Engineer: A proline on a helix is the landmark of this site on the beta-lactamase hydrolase-like protein phosphatase-like domain-containing protein from Rhodobacterales.

The target is: MDIRYLTPDFAVSPQIDPAQMPALREAGFTDILCNRPDDEVDADLSFAAMGRAAEAEGLRLHANPIVNGAMTEDNIAAQRRVADAGTKVLAYCRSGTRSTVAWALAMAGTMPTDAIVTAAAQSGYDIRPLAAQIDQRAPG

The starting nanobody is: DVQLVESGGGLVQPGGSLRLSCAASESISDDDTNAWYRQGPGEQRELVAVIFDQDLIFYADSVKGRFTISRDNAKNMVYLLMSNLRPEDTAVYYCNRNGRGPWGQGTQVTVSS

Predicted complex (target, then binder):
């Protein structure tokens, strides 16, 4: 299990397995955010299957599927709502990159851009190519 | 450090198409980040498109739907296919890994009105 913290209360990961839900509960997570569209995975990793495993552990699973090359404003807004809920969240996709980029764009203006980029880099996600895009999203 | 050489620029009419190439001196892998940037007259260098590993391709809003980034790891090449070109696409185009130097000479694209 490869948990990469962006903040104390928001972490990202590559694809997780339903069998890992107990370990996530034990690590203090309460909310799981699925950024991976169902058409990328087999049925045992579908949103529905992951949801059954999460519910069995008392965890909340949220859907925000991000299609590669087609990240939307709705995706960023949904990432923001889950990140702002005040709960401990693990977001996942295939490699964690989509989860991280959506978080970074969602956090624009809530913290300095270089702090966002540094947080991602410390967890192994070099998102410096997007620094200007993050800046442009910060409310004026 | 990987050397990156841009080519394929030129003079085109509005609405035209152009394919830029970026030759890398070392192997490109699926784990690499590859990006295209551009700098117009009197402007700051800006991101055009980026491939983050195999998980995410991201386009600047100004080019979304018109430009396509791709790479051919076997040939150590990164491409930018530009369609429906506009005068505001006039710039020197640079390819880069992760937004870090060194920067190449770039390739000039001029879209004449």
């Amino acid at each position: 299990m490869d948990i990469r913290y962006l903040t104390p209360d928001f972490a990202v990961s590559p694809q997780i397995d339903p069998a890992q839900m107990p370990a996530l509960r034990e690590a203090g997570f309460t909310d799981i955010l699925c950024n991976r569209p169902d058409d990328e995975v087999d049925a045992d990793l579908s949103f529905a299957a992951m949801g059954r495993a999460a519910e069995a552990e008392g965890l909340r699973l949220h859907a925000n599927p991000i299609v590669n090359g087609a990240m939307t404003e709705d995706n960023i807004a949904a990432q923001r709502r889950v990140a702002d809920a005040g709960t401990k969240v693990l977001a996942y996709c295939r490699s964690g990159t989509r989860s991280t980029v959506a978080w970074a764009l969602a956090m624009a203006g809530t913290m300095p851009t270089d702090a966002i980029v540094t947080a991602a880099a410390q967890s192994g996600y070099d998102i410096r190519p997007l620094a200007a895009q993050i800046d442009q999203r910060a409310p004026g | 450090d990987v050397q990156l050489v841009e080519s394929g620029g030129g003079l085109v009419q509005p609405g035209g198409s152009l394919r830029l190439s970026c030759a890398a001196s070392e192997s490109i892998s699926d784990d690499d980040t590859n990006a295209w940037y551009r700098q117009g007259p009197g402007e700051q260098r800006e991101l055009v498109a980026v491939i983050f590993d195999q998980d995410l391709i991201f386009y600047a809003d100004s080019v979304k739907g018109r430009f396509t980034i791709s790479r051919d790891n076997a040939k150590n090449m990164v491409y930018l296919l530009m369609s429906n070109l506009r005068p505001e696409d006039t710039a020197v185009y640079y390819c880069n890994r992760n937004g870090r130097g060194p920067w190449g000479q770039g390739t000039q694209v001029t879209v004449s009105s």

Analyst: All structures and binding effects here are predicted rather than measured. Numbering runs sequentially along each chain, not by an antibody scheme. That proline, target Pro129, meets binder Leu47, Val50 and Phe52. Replacements are always in the binder, and their contact partners in the target.

Engineer: In CDR2, Asp53 hydrogen-bonds to target Thr97, while Asp55 bonds to Ser95 and forms a salt bridge with Arg98. What does D53Y/D55Q do?

Analyst: It underperforms the starting baseline in silico. Tyr53 only grazes Thr97, and Gln55 makes just a backbone hydrogen bond to Asn68. Removing two acids beside an arginine-bearing patch may be the cost.

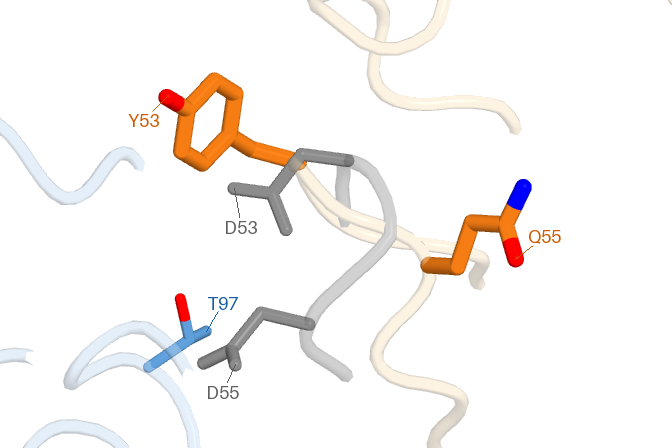
D53Y/D55Q near target Thr97, with the old binder laid onto the new pose, old side chains gray, new ones orange and target residues blue. These views use one predicted model apiece and draw its polar contacts as dashes; a bond that most other predictions lack is treated as absent in the text.

Engineer: Binder Phe52 rests against Thr97, Pro129 and Leu130, and Phe58 against Leu105, Leu130 and Gln133. How about F52H/F58N?

Analyst: That design is far less likely to bind, by the model, and has no reliable placement. Polar side chains probably suit this largely hydrophobic surface poorly, though either replacement could be responsible.

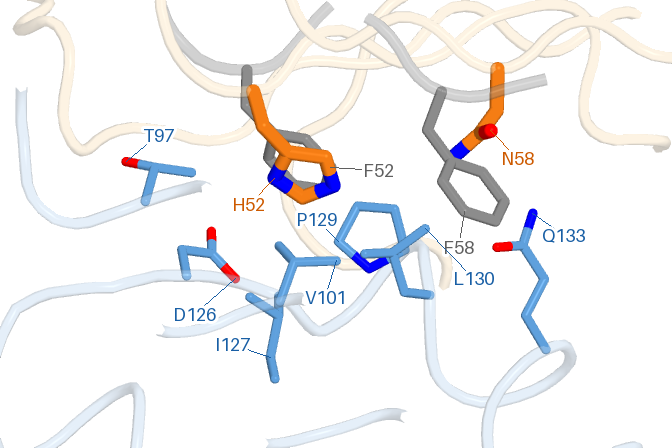
F52H/F58N with target residues including Thr97, Pro129, Leu130 and Gln133.

Engineer: S29T/D55G changes Ser29, which has no lasting target contact, and the Asp55 that pairs with Arg98. What happens?

Analyst: It performs about the same in silico, so the baseline stays. Thr29 remains uninvolved and the Gly55 backbone bonds to Asn68. The salt bridge appears dispensable here.

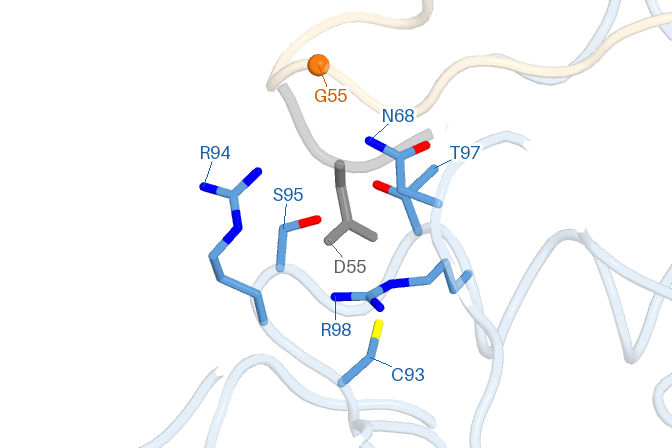
D55G among target Asn68, Arg94, Ser95, Thr97 and Arg98.

Engineer: The backbone of binder Ile57 bonds to Asn68 and Gly69, and Phe58 covers Leu105, Leu130 and Gln133. And I57L/F58Y?

Analyst: This outperforms the start in silico and becomes the baseline. Leu57 keeps the backbone bonds and also nestles against Asn68, while Tyr58 stays on both leucines. Binder Thr33 and Ala35 now reach Pro129. Closer packing with the ring preserved may explain the gain, which belongs to the pair.

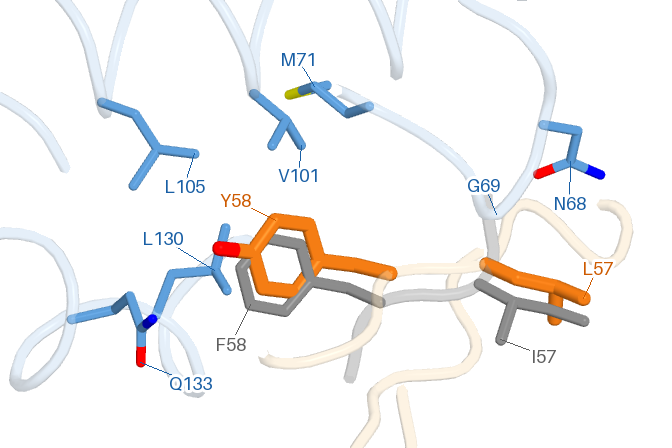
I57L/F58Y with target Asn68, Gly69, Leu105 and Leu130.

Engineer: Now Asp55 and Leu57 both bond to target Asn68 through their backbones. What comes of D55R/L57F?

Analyst: It underperforms heavily in silico, with no dependable pose. Arg55 might be repelled by target Arg94, or Phe57 might crowd the Asn68 loop.

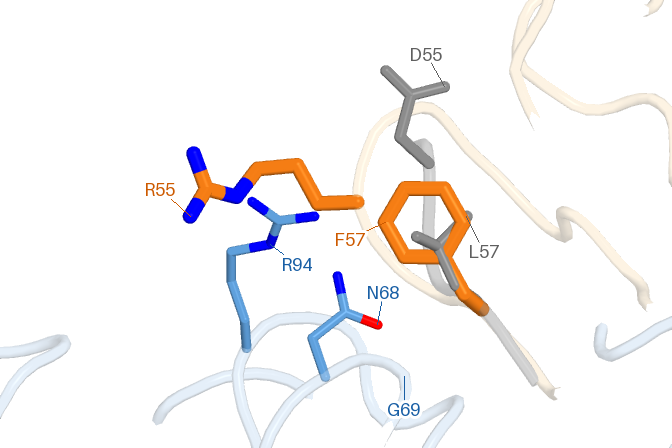
D55R/L57F laid onto the earlier pose, beside target Asn68, Gly69 and Arg94.

Engineer: Thr33 in CDR1 bonds to the backbone of Asp126 and touches Pro129. Binder Leu56 meets Asn68, Thr97 and Arg98. What about T33W/L56I?

Analyst: By the model, binding is much less likely. Trp33 still reaches Asp126 and Pro129, but the pose shifts and Ile56 lies against Gly69, leaving Thr97 and Arg98. Tryptophan's bulk or isoleucine's branching could be displacing the binder.

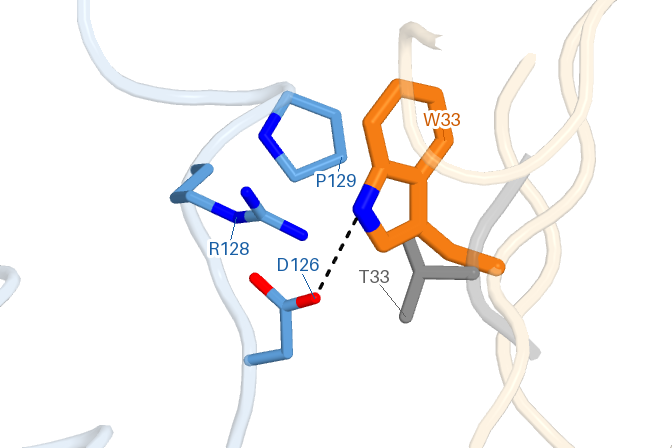
T33W beside target Asp126, Arg128 and Pro129.

Engineer: Binder Ala35 touches Pro129, and Phe52 now sits among Thr97, Val101, Ile127 and Leu130. How does A35M/F52A fare?

Analyst: It underperforms by a wide margin in silico, and its placement is uncertain. Methionine may not fit beside the proline, and removing the ring may leave a gap, but the effects cannot be separated.

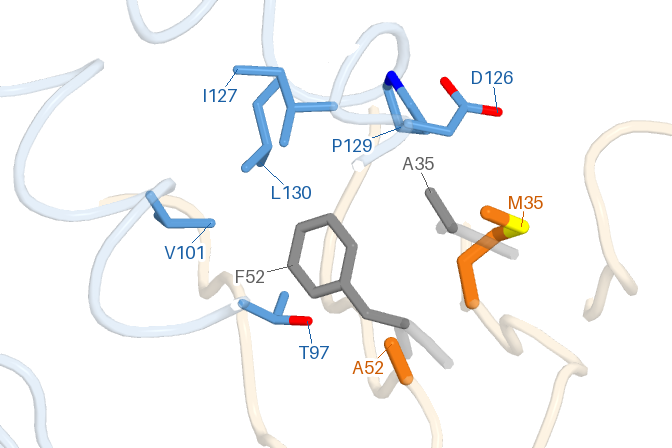
A35M/F52A with target Thr97, Val101, Ile127, Pro129 and Leu130.

Engineer: Next is V50L/R100Y. Val50 touches Pro129, and Arg100 in CDR3 forms a salt bridge with target Asp114.

Analyst: The design is far less likely to bind, by the model. Leu50 reaches Pro129 and Leu130, and Tyr100 leans on Arg128, but binder Ala35 and Tyr37 leave Pro129. Crowding at the proline or the missing charge could be responsible.

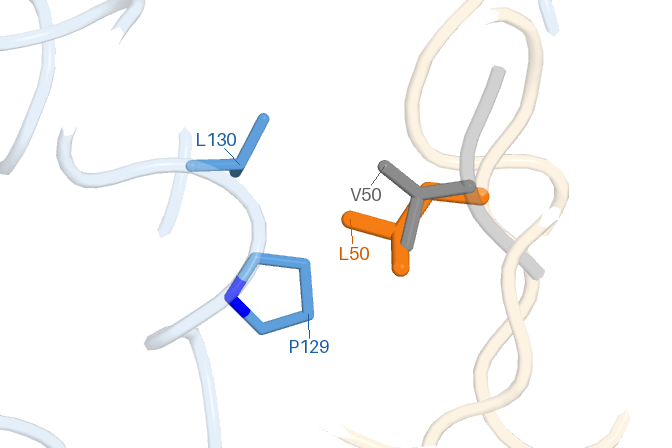
V50L against target Pro129 and Leu130.

Engineer: What of L56F/Y59D, where Leu56 contacts Asn68, Thr97 and Arg98, and Tyr59 lies on Gly69?

Analyst: It roughly ties with the baseline in silico and is not kept. Phe56 meets Arg98 and Val101, while Asp59 hardly reaches Gly69. A gain may offset a loss, or both may be neutral.

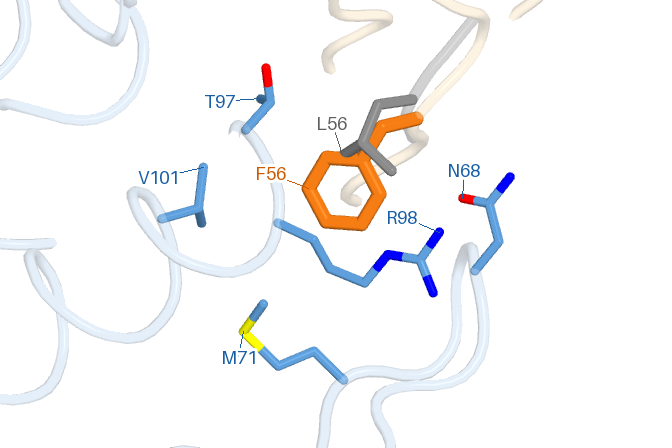
L56F among target Asn68, Met71, Thr97, Arg98 and Val101.

Engineer: D53Y/R100L replaces the aspartate bonded to Thr97 and the arginine paired with Asp114. The result?

Analyst: In silico it underperforms severely. Tyr53 rests on Ser95, and Leu100 finds no stable partner. Both designs lacking binder Arg100 fare poorly, hinting that its charge or reach matters.

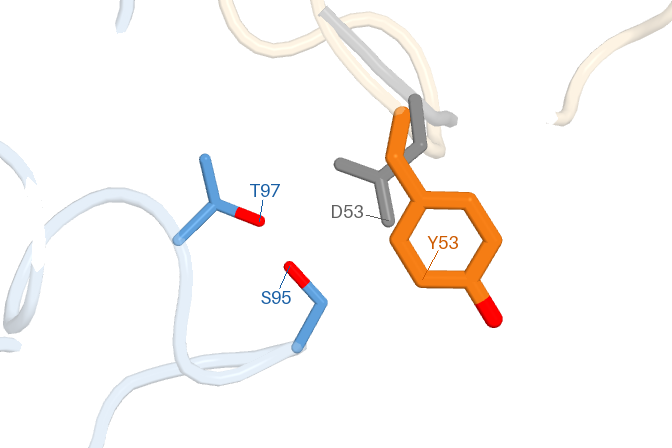
D53Y near target Ser95 and Thr97.

Engineer: Val50 sits on target Pro129, and Tyr58 on Leu105 and Leu130. What does V50M/Y58L give?

Analyst: A design much less likely to bind, by the model. Met50 adds Leu130, while Leu58 trades Leu105 for Met71. Binder Ala35 and Tyr37 again stop packing against the proline. Hydrophobicity alone seems insufficient, and shape probably matters at one or both positions.

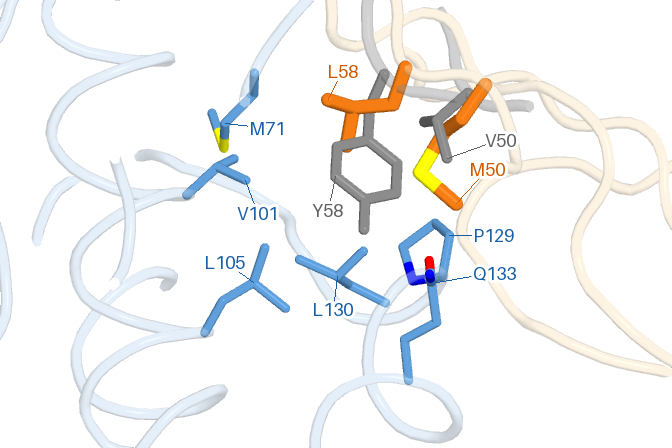
V50M/Y58L with target Met71, Leu105, Pro129 and Leu130.

Engineer: And F52N/D53T? Phe52 contacts Thr97, Val101, Ile127 and Leu130, and Asp53 bonds to Thr97.

Analyst: It is about as likely to bind, by the model, and the baseline stands. Neither new residue holds a contact, but the backbone of binder Gln54 bonds to Ser95 and Thr97, and Asp55 pairs with Arg94. These polar links may compensate, so Phe52 does not look essential.

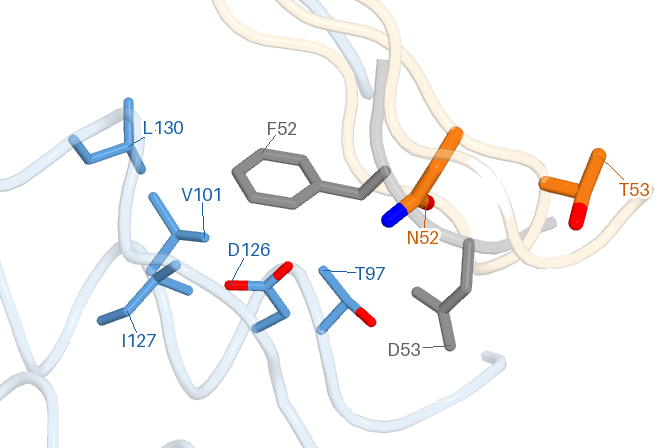
F52N/D53T with target Thr97, Val101, Ile127 and Leu130.

Engineer: Thr33 bonds to the target backbone at Asp126, and Gln54 uses its own backbone to bond to Arg94. How does T33V/Q54R compare?

Analyst: It underperforms in silico. Val33 touches Asp126 and Pro129 without the hydrogen bond, and Arg54 lies against Ser95. Positive charge near target Arg94 is a plausible cause, though it is not isolated.

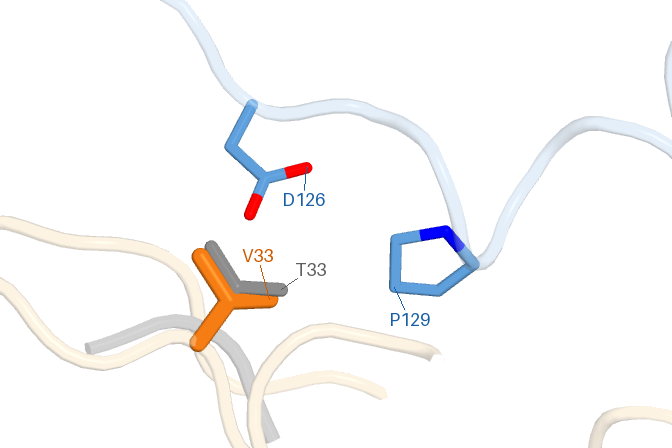
T33V beside target Asp126 and Pro129.

Engineer: Consider D53Y/L57E. Asp53 bonds to Thr97, and Leu57 lies along Asn68 and Gly69.

Analyst: There is little change in silico, and it is not carried forward. Tyr53 meets Serine 95, while Glu57 loses the packing against Asn68 but keeps both backbone bonds, which may explain the tolerance. This also points toward the partners of D53Y in its earlier setbacks.

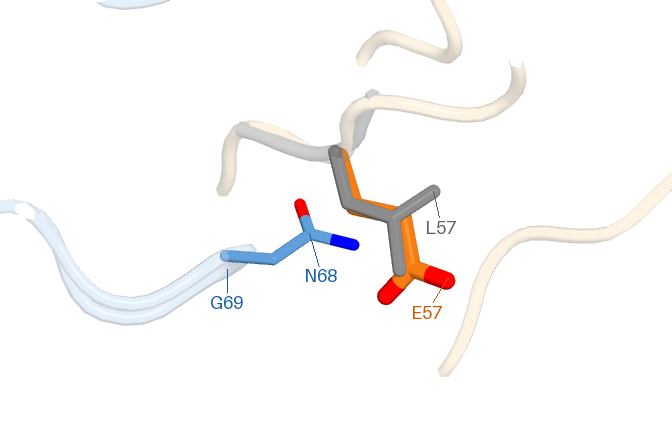
L57E beside target Asn68 and Gly69.

Engineer: With Val50 on target Pro129 and Tyr59 on Gly69, what does V50I/Y59D do?

Analyst: Binding becomes far less likely, by the model, and no trustworthy pose emerges. Since Y59D is tolerated alongside L56F, suspicion falls on Ile50. Every design enlarging Val50 does badly, suggesting a tight space.

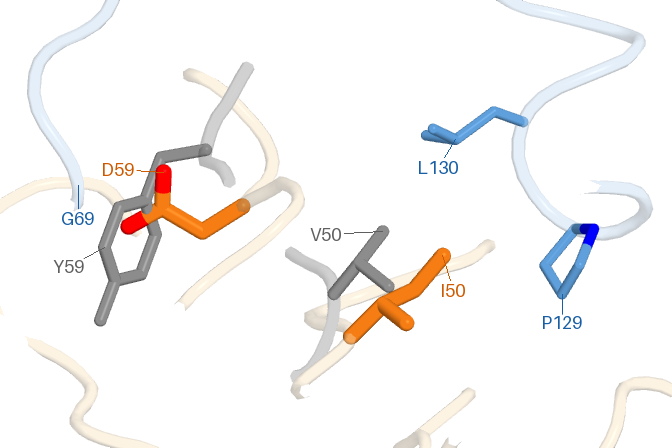
V50I/Y59D with target Gly69, Pro129 and Leu130.

Engineer: T33I/L56F changes the threonine on Asp126 and Pro129, and the leucine on Asn68, Thr97 and Arg98. How does it fare?

Analyst: It outperforms the baseline in silico and takes its place. Ile33 has no persistent contact, while Phe56 spans Thr97, Arg98 and Val101. Binder Leu47 and Phe52 take over from Ala35 and Tyr37 at Pro129, so losing those contacts cannot alone explain earlier setbacks. Asp55 also pairs with target Arg94. The new ring plausibly covers the helix better, although neither replacement is tested alone.

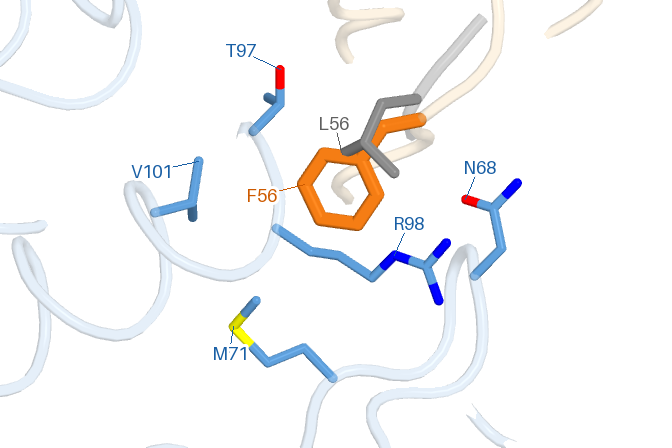
L56F with target Asn68, Met71, Thr97, Arg98 and Val101.

Engineer: In this baseline, Gln54 has no regular partner, and Asp55 engages Asn68 and Arg94. What about Q54D/D55G?

Analyst: It is less likely to bind, by the model. Asp54 bonds to Arg94, Ser95 and Thr97, and Gly55 keeps the backbone bond to Asn68. However, the salt bridge goes, as does the bond from binder Asp53 to Thr97. Similar losses are tolerated with S29T/D55G, so the contacts do not fully explain this.

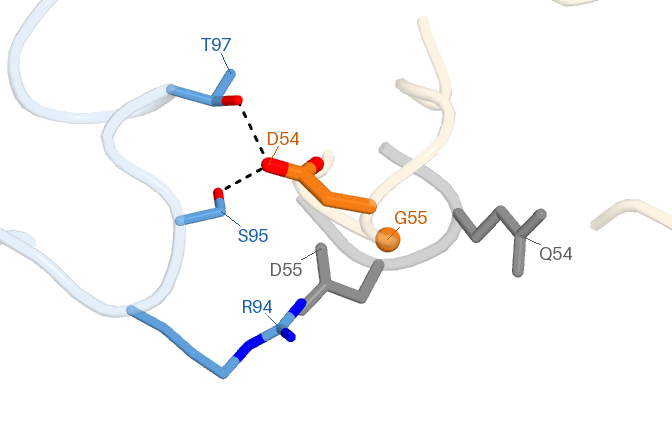
Q54D/D55G near target Arg94, Ser95 and Thr97.

Engineer: Leu57 holds target Asn68 and Gly69, and Tyr58 covers Val101, Leu105 and Leu130. What follows from L57F/Y58R?

Analyst: It greatly underperforms in silico. The binder adopts a different pose, with Phe57 brushing Leu130 and Gln133, and Arg58 on Pro129. A charge probably suits the hydrophobic patch poorly, though Phe57 also appears in another badly faring design.

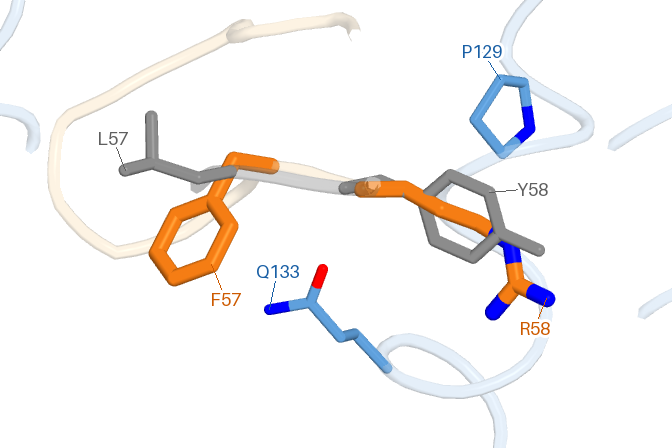
L57F/Y58R near target Pro129 and Gln133, with the old binder laid onto the new pose.

Engineer: Which design is best overall?

Analyst: The one carrying T33I/L56F/I57L/F58Y, which outperforms the start in silico and has a confidently predicted interface.

Its sequence is: DVQLVESGGGLVQPGGSLRLSCAASESISDDDINAWYRQGPGEQRELVAVIFDQDFLYYADSVKGRFTISRDNAKNMVYLLMSNLRPEDTAVYYCNRNGRGPWGQGTQVTVSS

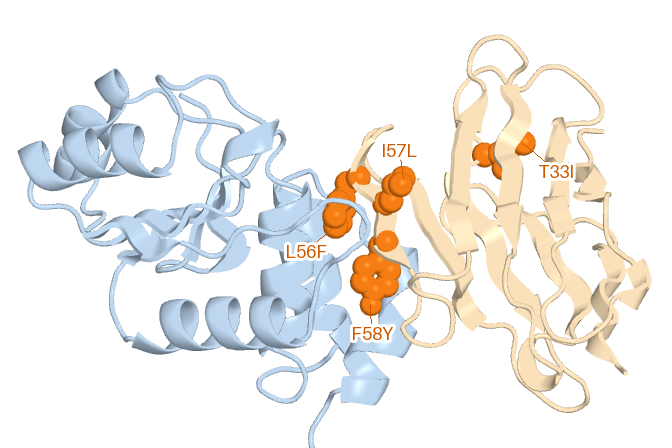
The final complex, with the target pale blue, the binder pale orange and side chains that differ from the start as orange spheres.

Engineer: What does this target want from a binder?

Analyst: The predictions favor an interface carried by CDR2, though paired replacements make each preference an inference. They favor an aromatic ring at binder position 58 over target Val101, Leu105 and Leu130, another at 56 against Thr97, Arg98 and Val101, and a compact valine at 50 on Pro129. Position 57 bonds to Asn68 and Gly69 through its backbone, with leucine or glutamate accepted. Binder Phe52 fills the space between the helices, although polar contacts nearby can apparently substitute.

Around that core, they favor keeping binder Arg100 and some acidic character at positions 53 to 55, near target Arg94. They disfavor designs with larger residues at 50, methionine at 35, tryptophan at 33, phenylalanine at 57, arginine at 54 or 55, or no ring at 58.